# Antibody Fv design against a Tissierella spore coat protein

The starting design is an antibody Fv that sits against the helices of a spore coat protein from an unclassified Tissierella, possibly a single domain of it. Every structure, gain, loss and tie described here is a computed estimate, not a measurement.

Target sequence: MSDRKTLAPHETIQLRELMSNSILGYKNINASLPMVENPELKSFLTNALNSKKASIEEMHNFVNNIDME

Starting design: VH: QVQLVQSGAEVKETGESLNISCKVSGNSSTNYYISWVRQMPGNGLEWMGRINLSSSLINYRPSFQGHVTISADKSTSTAYLQWRSLKASDTAMYYCAREDEIPIHRLISSEAIDIWGQGTMVTVSS VL: EIVMTQSPLTLPVTPGAPASISCRSSQSLRLSDSINLLDWYLQKPGQSPQLLIYLYSNRFSGVPDRFSGSGSGTDFTLKISRVEAEDVGVYYCMQDYSLLDFGQGTRLEIK

Here is the predicted structure of the unmutated complex.
Amino acid sequence: MSDRKTLAPHETIQLRELMSNSILGYKNINASLPMVENPELKSFLTNALNSKKASIEEMHNFVNNIDME
Amino acid sequence: QVQLVQSGAEVKETGESLNISCKVSGNSSTNYYISWVRQMPGNGLEWMGRINLSSSLINYRPSFQGHVTISADKSTSTAYLQWRSLKASDTAMYYCAREDEIPIHRLISSEAIDIWGQGTMVTVSS
Amino acid sequence: EIVMTQSPLTLPVTPGAPASISCRSSQSLRLSDSINLLDWYLQKPGQSPQLLIYLYSNRFSGVPDRFSGSGSGTDFTLKISRVEAEDVGVYYCMQDYSLLDFGQGTRLEIK
Repeated sequence: MSDRKTLAPHETIQLRELMSNSILGYKNINASLPMVENPELKSFLTNALNSKKASIEEMHNFVNNIDME
Repeated sequence: QVQLVQSGAEVKETGESLNISCKVSGNSSTNYYISWVRQMPGNGLEWMGRINLSSSLINYRPSFQGHVTISADKSTSTAYLQWRSLKASDTAMYYCAREDEIPIHRLISSEAIDIWGQGTMVTVSS
Repeated sequence: EIVMTQSPLTLPVTPGAPASISCRSSQSLRLSDSINLLDWYLQKPGQSPQLLIYLYSNRFSGVPDRFSGSGSGTDFTLKISRVEAEDVGVYYCMQDYSLLDFGQGTRLEIK
């Protein structure tokens, strides 16, 4: 998937919403984490947080390859 | 055109209860947070907590958990900060502020505190 | 909680001169290369705070282009290329990575 791509206008809006929701989701999980007392749940949420961060980085890289002018 | 209008200044005594308000007008977004920020006399800004006006999810700074209560009335778009029993150390300016989506790029947005209320001065005498 | 440390705490500046304010966080605020969850606010005397810079480097609407933000991870800088009298006030950095924490503030003064 290294080909140059363009997006339809509705795809632009959908991707922006996905990015915003992903960043917000990361922040919300991270805000809740200090209140979690169960060590297994804390471990699950920490792993989910790391996976979400990696996902945000991947989407950000994709966006940088699309919006090139 | 979005405004956060806070209730008026309060002069209270130790042990009294207090409820101050922050009314949001002109907001078209349905998913936003209202934060409360304390500024003690001569000091900097201190985030206390926030409430999501859509989901009613509340986050507190741990040092404020149990000391104040944050709530909202969705039908009036009003957030509240409440004390059950005031202390002299509660003397401060209290701001409410909106956290909402701000675009940084055609394809990227994030949340930021972009609009602040005028502040509510609370004075607590012993 | 993330400790946000600003320097200097007081910054006297000659009108027209540049100014630079440092903000350091106790942990990384980086979500990706150009996404760092740090904002800058100005509180002018007697006023509510106002947003200047969001996501470390993006000027908010209506903010003059003499203001710029830079940095990454744990170290961030707000610069004013030419200080004007209206820039007097207290500047705060704020992290939005894990809840919210403000720096202690930097008071900019005209000397």

Residues are numbered sequentially along each chain, not by an antibody scheme. Heavy-chain CDR-H3 lays Leu107 and Ile108 across a largely nonpolar target patch that includes Leu15, Met19 and Val63. Light-chain CDR-L1 covers target Ile23, Ile56, Glu57 and His60, while CDR-L3 reaches Tyr26, Asn30 and Ala31. Target Lys27 forms salt bridges with heavy-chain Glu99 and light-chain Asp96.

Each trial mutates the template, meaning the best design so far, and is compared with it.

## Trial 1

Light-chain Ser32Leu + Asp96Trp is expected to be a weaker binder, and the template stays. Ser32 hydrogen-bonds to target His60, and Asp96 pairs with target Lys27. Neither replacement can keep those polar interactions, which may explain the result, but the mutant cannot be placed reliably enough to tell.

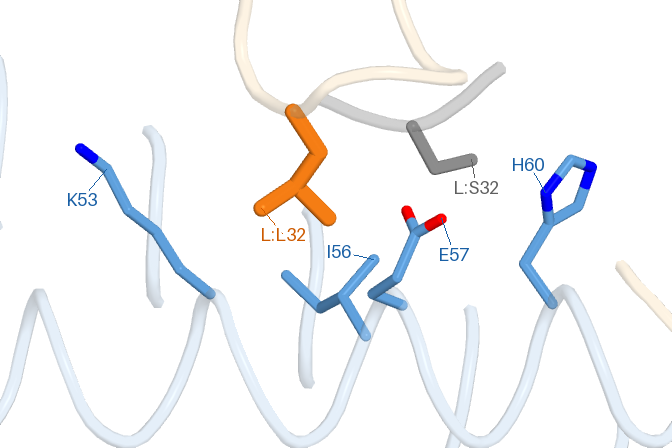
Light-chain Ser32Leu near target Lys53, Ile56, Glu57 and His60, with the old side chain gray, the new one orange and target residues blue. Throughout, dashed lines are the polar contacts of just the one model drawn; the text goes by what most predictions agree on, which may be fewer bonds.

## Trial 2

With heavy-chain Arg106Phe + Leu107Ile and light-chain Tyr97Ser, the modelled interface improves, and all three mutations enter the template.

Phe106 keeps the backbone hydrogen bond to target Arg16 and adds contact with Thr12 and Met68, plausibly suiting that surface better than a charged side chain. Ile107 retains target Thr12, Leu15 and Val63 but lets go of Leu7 and Ile66. Ser97 gives up target Tyr26 and gains a further hydrogen bond to Asn30, which light-chain Ser98 now also engages. This trial alone cannot apportion the credit.

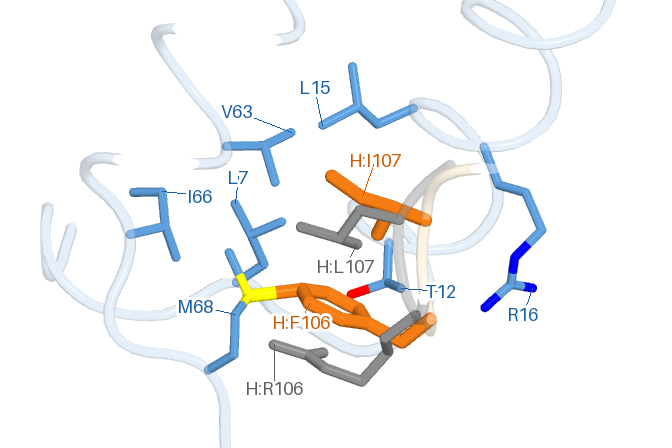
Heavy-chain Arg106Phe + Leu107Ile with target Thr12, Leu15, Arg16, Val63, Met68 and nearby residues.

## Trial 3

Heavy-chain Phe106Leu + Ser109Asp with light-chain Ser98Pro scores far below the template and is dropped. No dependable binding mode emerges. The mutations remove the ring beside target Thr12 and Met68, put a charge where Ser109 grazes target Ser20 and Ile23, and take away Ser98's ability to donate a hydrogen bond to the target's Asn30 backbone. Any of these could contribute.

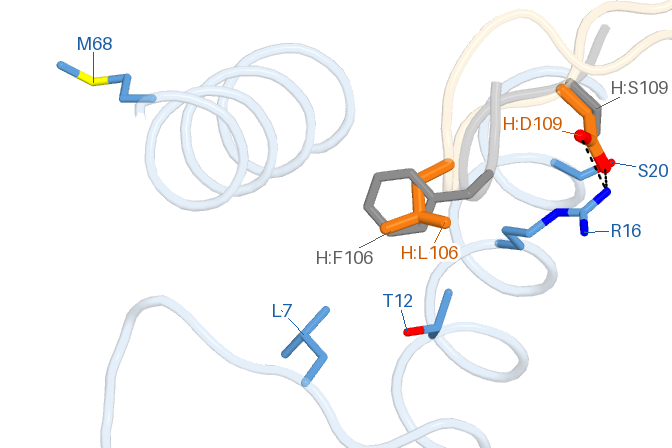
Heavy-chain Phe106Leu + Ser109Asp with target Leu7, Thr12, Arg16, Ser20 and Met68.

## Trial 4

The combination of heavy-chain Phe106Ile + Ile108Leu and light-chain Ser97Tyr is computed to be unfavorable and is not kept. In the template, Phe106 lies against target Thr12 and Met68, Ile108 against Met19 and His60, and Ser97 bonds to Asn30. The mutant's placement is too uncertain to show which change matters.

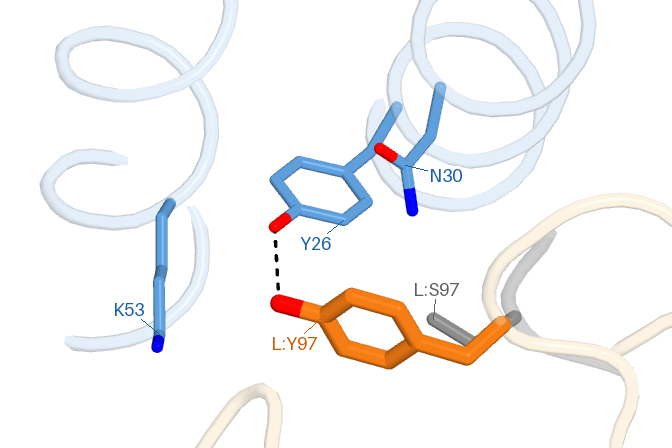
Light-chain Ser97Tyr with target Tyr26, Asn30 and Lys53.

## Trial 5

Light-chain Leu37Asp + Ser98Asp + Leu99Ile is much less likely to bind, by the model, so the template stands. The original residues contact target Tyr26 and Lys27, Asn30, and Ala31, respectively. The new contacts cannot be read with confidence. Burying carboxylates may be costly here, and a deprotonated Asp98 side chain cannot donate a hydrogen bond as serine does.

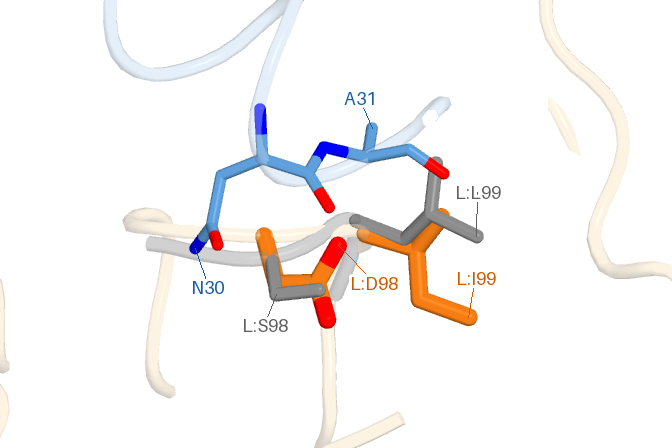
Light-chain Ser98Asp + Leu99Ile with target Asn30 and Ala31.

## Trial 6

On its own, the reversion light-chain Ser97Tyr scores below the template, and serine stays. Tyrosine recovers its hydrogen bond and packing with target Tyr26, but only its backbone still bonds to Asn30. Light-chain Ser98 loses Asn30, and Leu37 loses Tyr26.

Gains elsewhere, including a salt bridge from heavy-chain Glu99 to target Lys27, do not compensate. A small residue at 97 seems to let CDR-L3 settle around target Asn30.

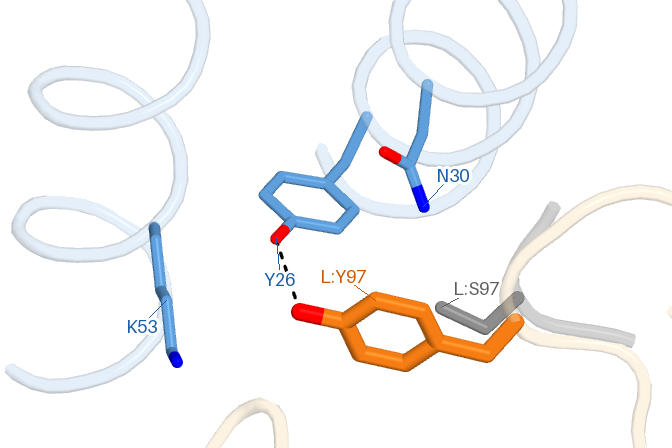
Light-chain Ser97Tyr beside target Tyr26, Asn30 and Lys53.

## Trial 7

Under heavy-chain Arg50Tyr + Phe106Tyr and light-chain Asp96Gly, the modelled interface deteriorates, and none is retained. Position 50 remains marginal, only brushing target Asn28 and now Ala31. Tyr106 keeps the backbone bond to target Arg16 but loses Thr12 and Met68, while Gly96 forfeits the salt bridge to Lys27. Light-chain Ser98 also loses its bond to target Asn30. Each loss is a plausible cause.

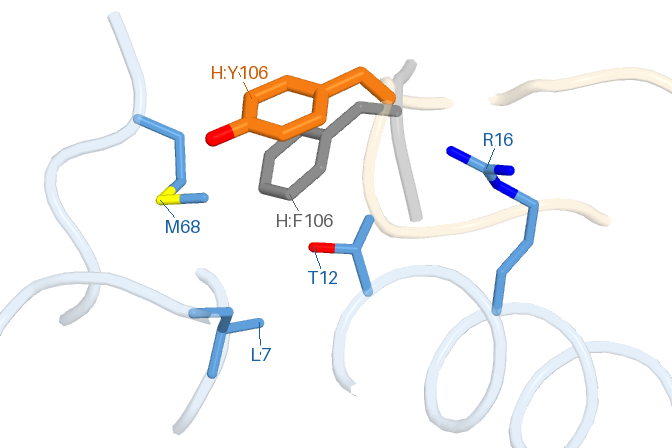
Heavy-chain Phe106Tyr with target Leu7, Thr12, Arg16 and Met68.

## Trial 8

Heavy-chain Ile108Leu scores about level with the template, which keeps isoleucine. Leucine still rests against target Met19 but no longer against His60. The site appears to accept either aliphatic shape.

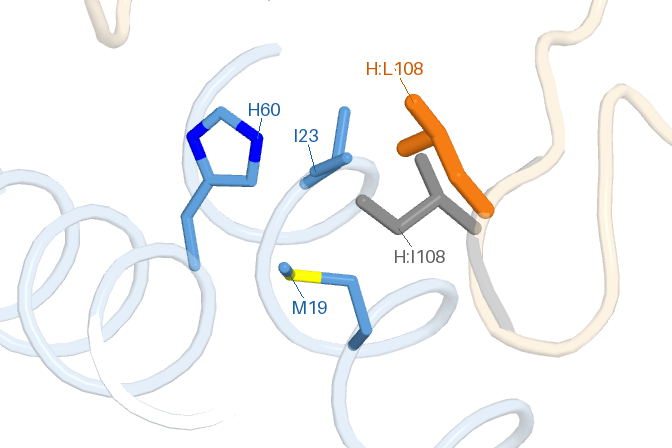
Heavy-chain Ile108Leu with target Met19, Ile23 and His60.

## Trial 9

Heavy-chain Ser109Arg is expected to be a stronger binder and becomes the template. Serine only skims target Ser20 and Ile23, whereas arginine lies along target Arg16. Heavy-chain Phe106 also gains target Asp67, and Ile108 regains Val63.

The two arginines bring like charges close together. However, their long chains and flat guanidinium groups can associate, and the added packing may outweigh the repulsion.

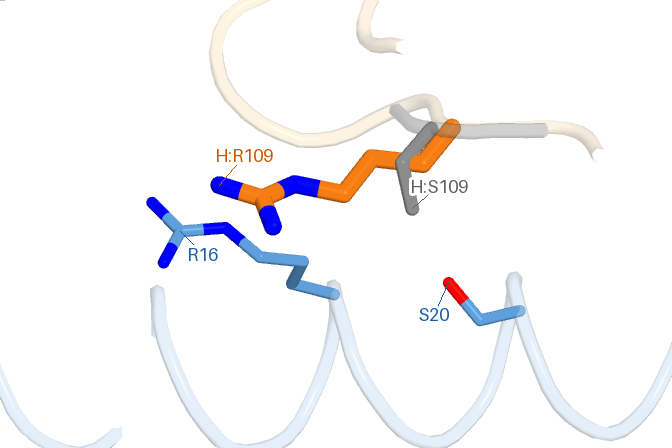
Heavy-chain Ser109Arg with target Arg16 and Ser20.

## Trial 10

Heavy-chain Ser110Ile with light-chain Ile35Met is computed to be favorable, and both are carried forward. Position 110 trades a hydrogen bond to target Lys27 for nonpolar contact with Ile23, and Met35 stays against target His60.

Light-chain Arg30 recovers a backbone bond to target Lys53, while light-chain Ser34 and heavy-chain Ile108 lose His60. Covering target Ile23 is a reasonable explanation, though neither mutation is tested alone.

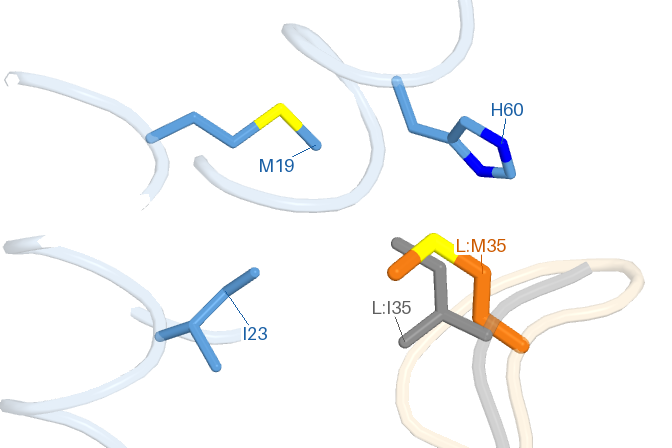
Light-chain Ile35Met with target Met19, Ile23 and His60.

## Trial 11

Heavy-chain Asp100Gly + His105Asn + Ile108Phe scores below the template and is set aside. Phe108 spreads beyond target Met19 and Val63 to Leu15, Arg16, Met59 and His60. Yet Asn105 only grazes the Val63 that histidine rested against, heavy-chain Glu101 loses target Ser20, and Phe106 loses Thr12 and its Arg16 bond, contacts that heavy-chain Ile107 picks up.

The larger ring may shift the loop. Position 100 has no lasting target contact either way, though glycine could add flexibility.

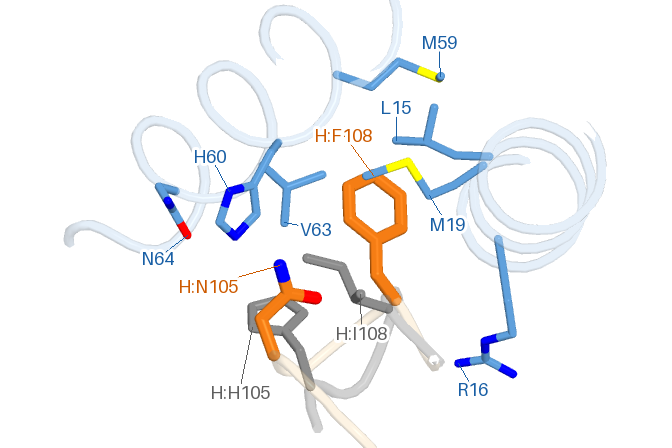
Heavy-chain His105Asn + Ile108Phe with target Leu15, Met19, Met59, His60, Val63 and nearby residues.

## Trial 12

Heavy-chain Arg109Asn is less likely to bind, by the model, and arginine remains. Asparagine relieves the like-charge pairing but makes only glancing contact with target Arg16 and Ile23. Heavy-chain Phe106 loses target Asp67, although Ile107 gains Thr12. As with serine, the short side chain seems to lack the reach to lie along Arg16.

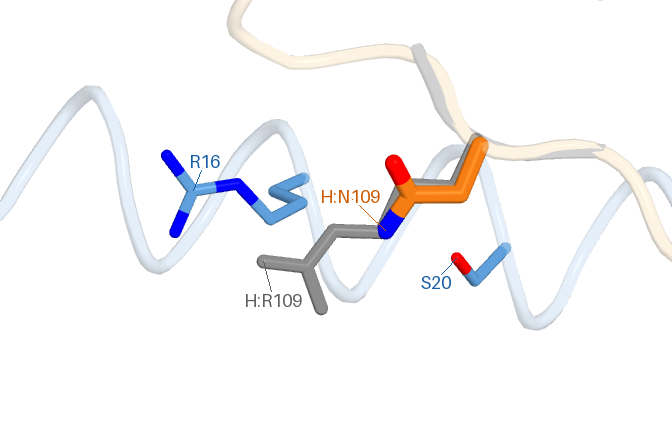
Heavy-chain Arg109Asn with target Arg16 and Ser20.

## Trial 13

Heavy-chain Ile108Phe with light-chain Asp33Lys + Leu100Glu gives a modelled interface that deteriorates, so the template is unchanged. Phe108 again widens its footprint, and heavy-chain Phe106 again cedes target Thr12 and the Arg16 bond to Ile107. The backbone bond at position 33 moves from target His60 to Glu57, and light-chain position 100 still has no stable contact.

The repeated rearrangement suggests that Phe108 displaces CDR-H3, though its effect on the outcome is not isolated.

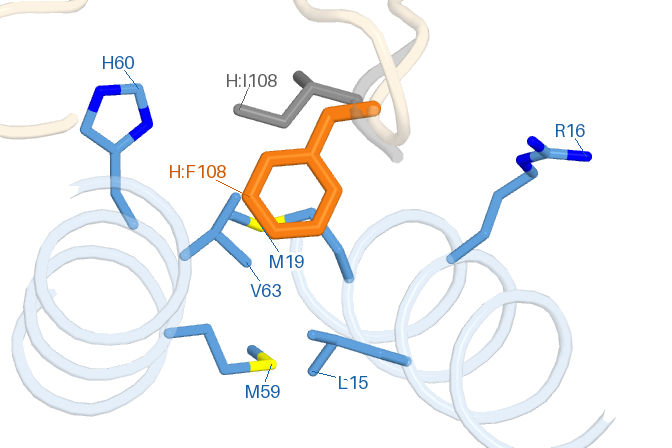
Heavy-chain Ile108Phe with target Leu15, Arg16, Met19, Met59, His60 and Val63.

## Trial 14

Heavy-chain Arg109Ile with light-chain Ser32Arg + Ser97Thr is expected to be a far weaker binder and is discarded. It replaces the arginine lying along target Arg16 and enlarges the serines that bond to target His60 and Asn30. Crowding is possible, but without a trustworthy model of the complex the cause stays open.

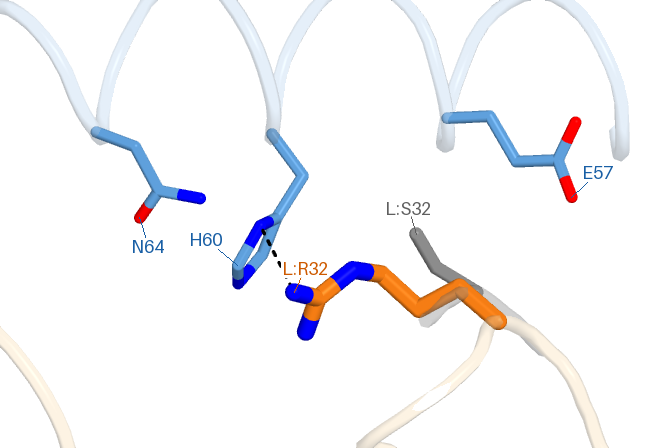
Light-chain Ser32Arg with target Glu57, His60 and Asn64.

## Trial 15

Light-chain Arg30Lys is computed to be roughly neutral, and the template keeps arginine. Lysine preserves the backbone bond to target Lys53. It loses both the salt bridge to target Glu57 and the like-charge approach to Lys53, effects that may cancel.

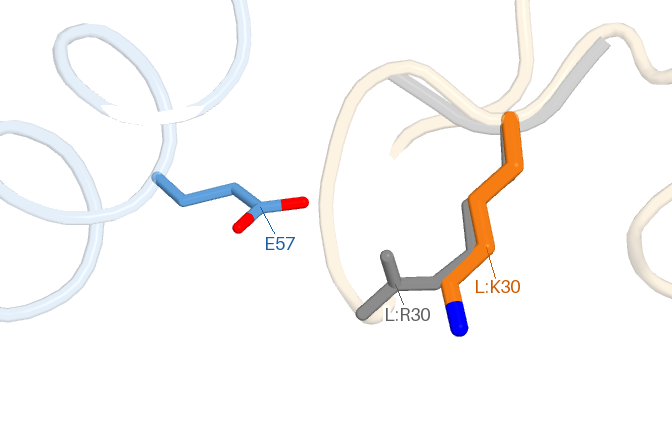
Light-chain Arg30Lys with target Glu57.

## The best design

The best design comes from trial 10. It carries heavy-chain Arg106Phe + Leu107Ile + Ser109Arg + Ser110Ile and light-chain Ile35Met + Tyr97Ser. It scores far above the starting design, with moderate confidence in the predicted interface.

Final design: VH: QVQLVQSGAEVKETGESLNISCKVSGNSSTNYYISWVRQMPGNGLEWMGRINLSSSLINYRPSFQGHVTISADKSTSTAYLQWRSLKASDTAMYYCAREDEIPIHFIIRIEAIDIWGQGTMVTVSS VL: EIVMTQSPLTLPVTPGAPASISCRSSQSLRLSDSMNLLDWYLQKPGQSPQLLIYLYSNRFSGVPDRFSGSGSGTDFTLKISRVEAEDVGVYYCMQDSSLLDFGQGTRLEIK

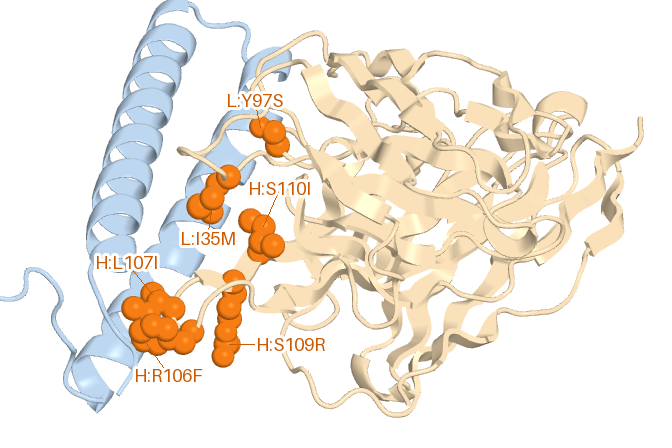
The final complex, with the target pale blue, the binder pale orange and the side chains that differ from the start as orange spheres.

## What the target wants

The predictions favor a largely nonpolar CDR-H3. Heavy-chain Phe106 covers target Thr12 and Ile66 through Met68, while aliphatic residues at 107, 108 and 110 meet Leu15, Met19, Ile23 and Val63. Isoleucine and leucine do about equally well at 108. At 109, arginine is preferred over serine or asparagine, despite the charge of target Arg16.

On the light chain, the favored design has small hydrogen-bonding residues: Ser97 and Ser98 at target Asn30, and Ser32 at His60. Light-chain Leu31 covers target Ile23, Tyr26 and Ile56, and position 30 accepts arginine or lysine. Target Lys27 is met by acidic partners, light-chain Asp96 and heavy-chain Glu111.

The predictions most directly disfavor tyrosine at light-chain 97 and short polar residues at heavy-chain 109. They also caution against replacing heavy-chain Phe106, putting phenylalanine at heavy-chain 108, or changing light-chain Ser32, Asp96 or Ser98, although those mutations are only seen in combination.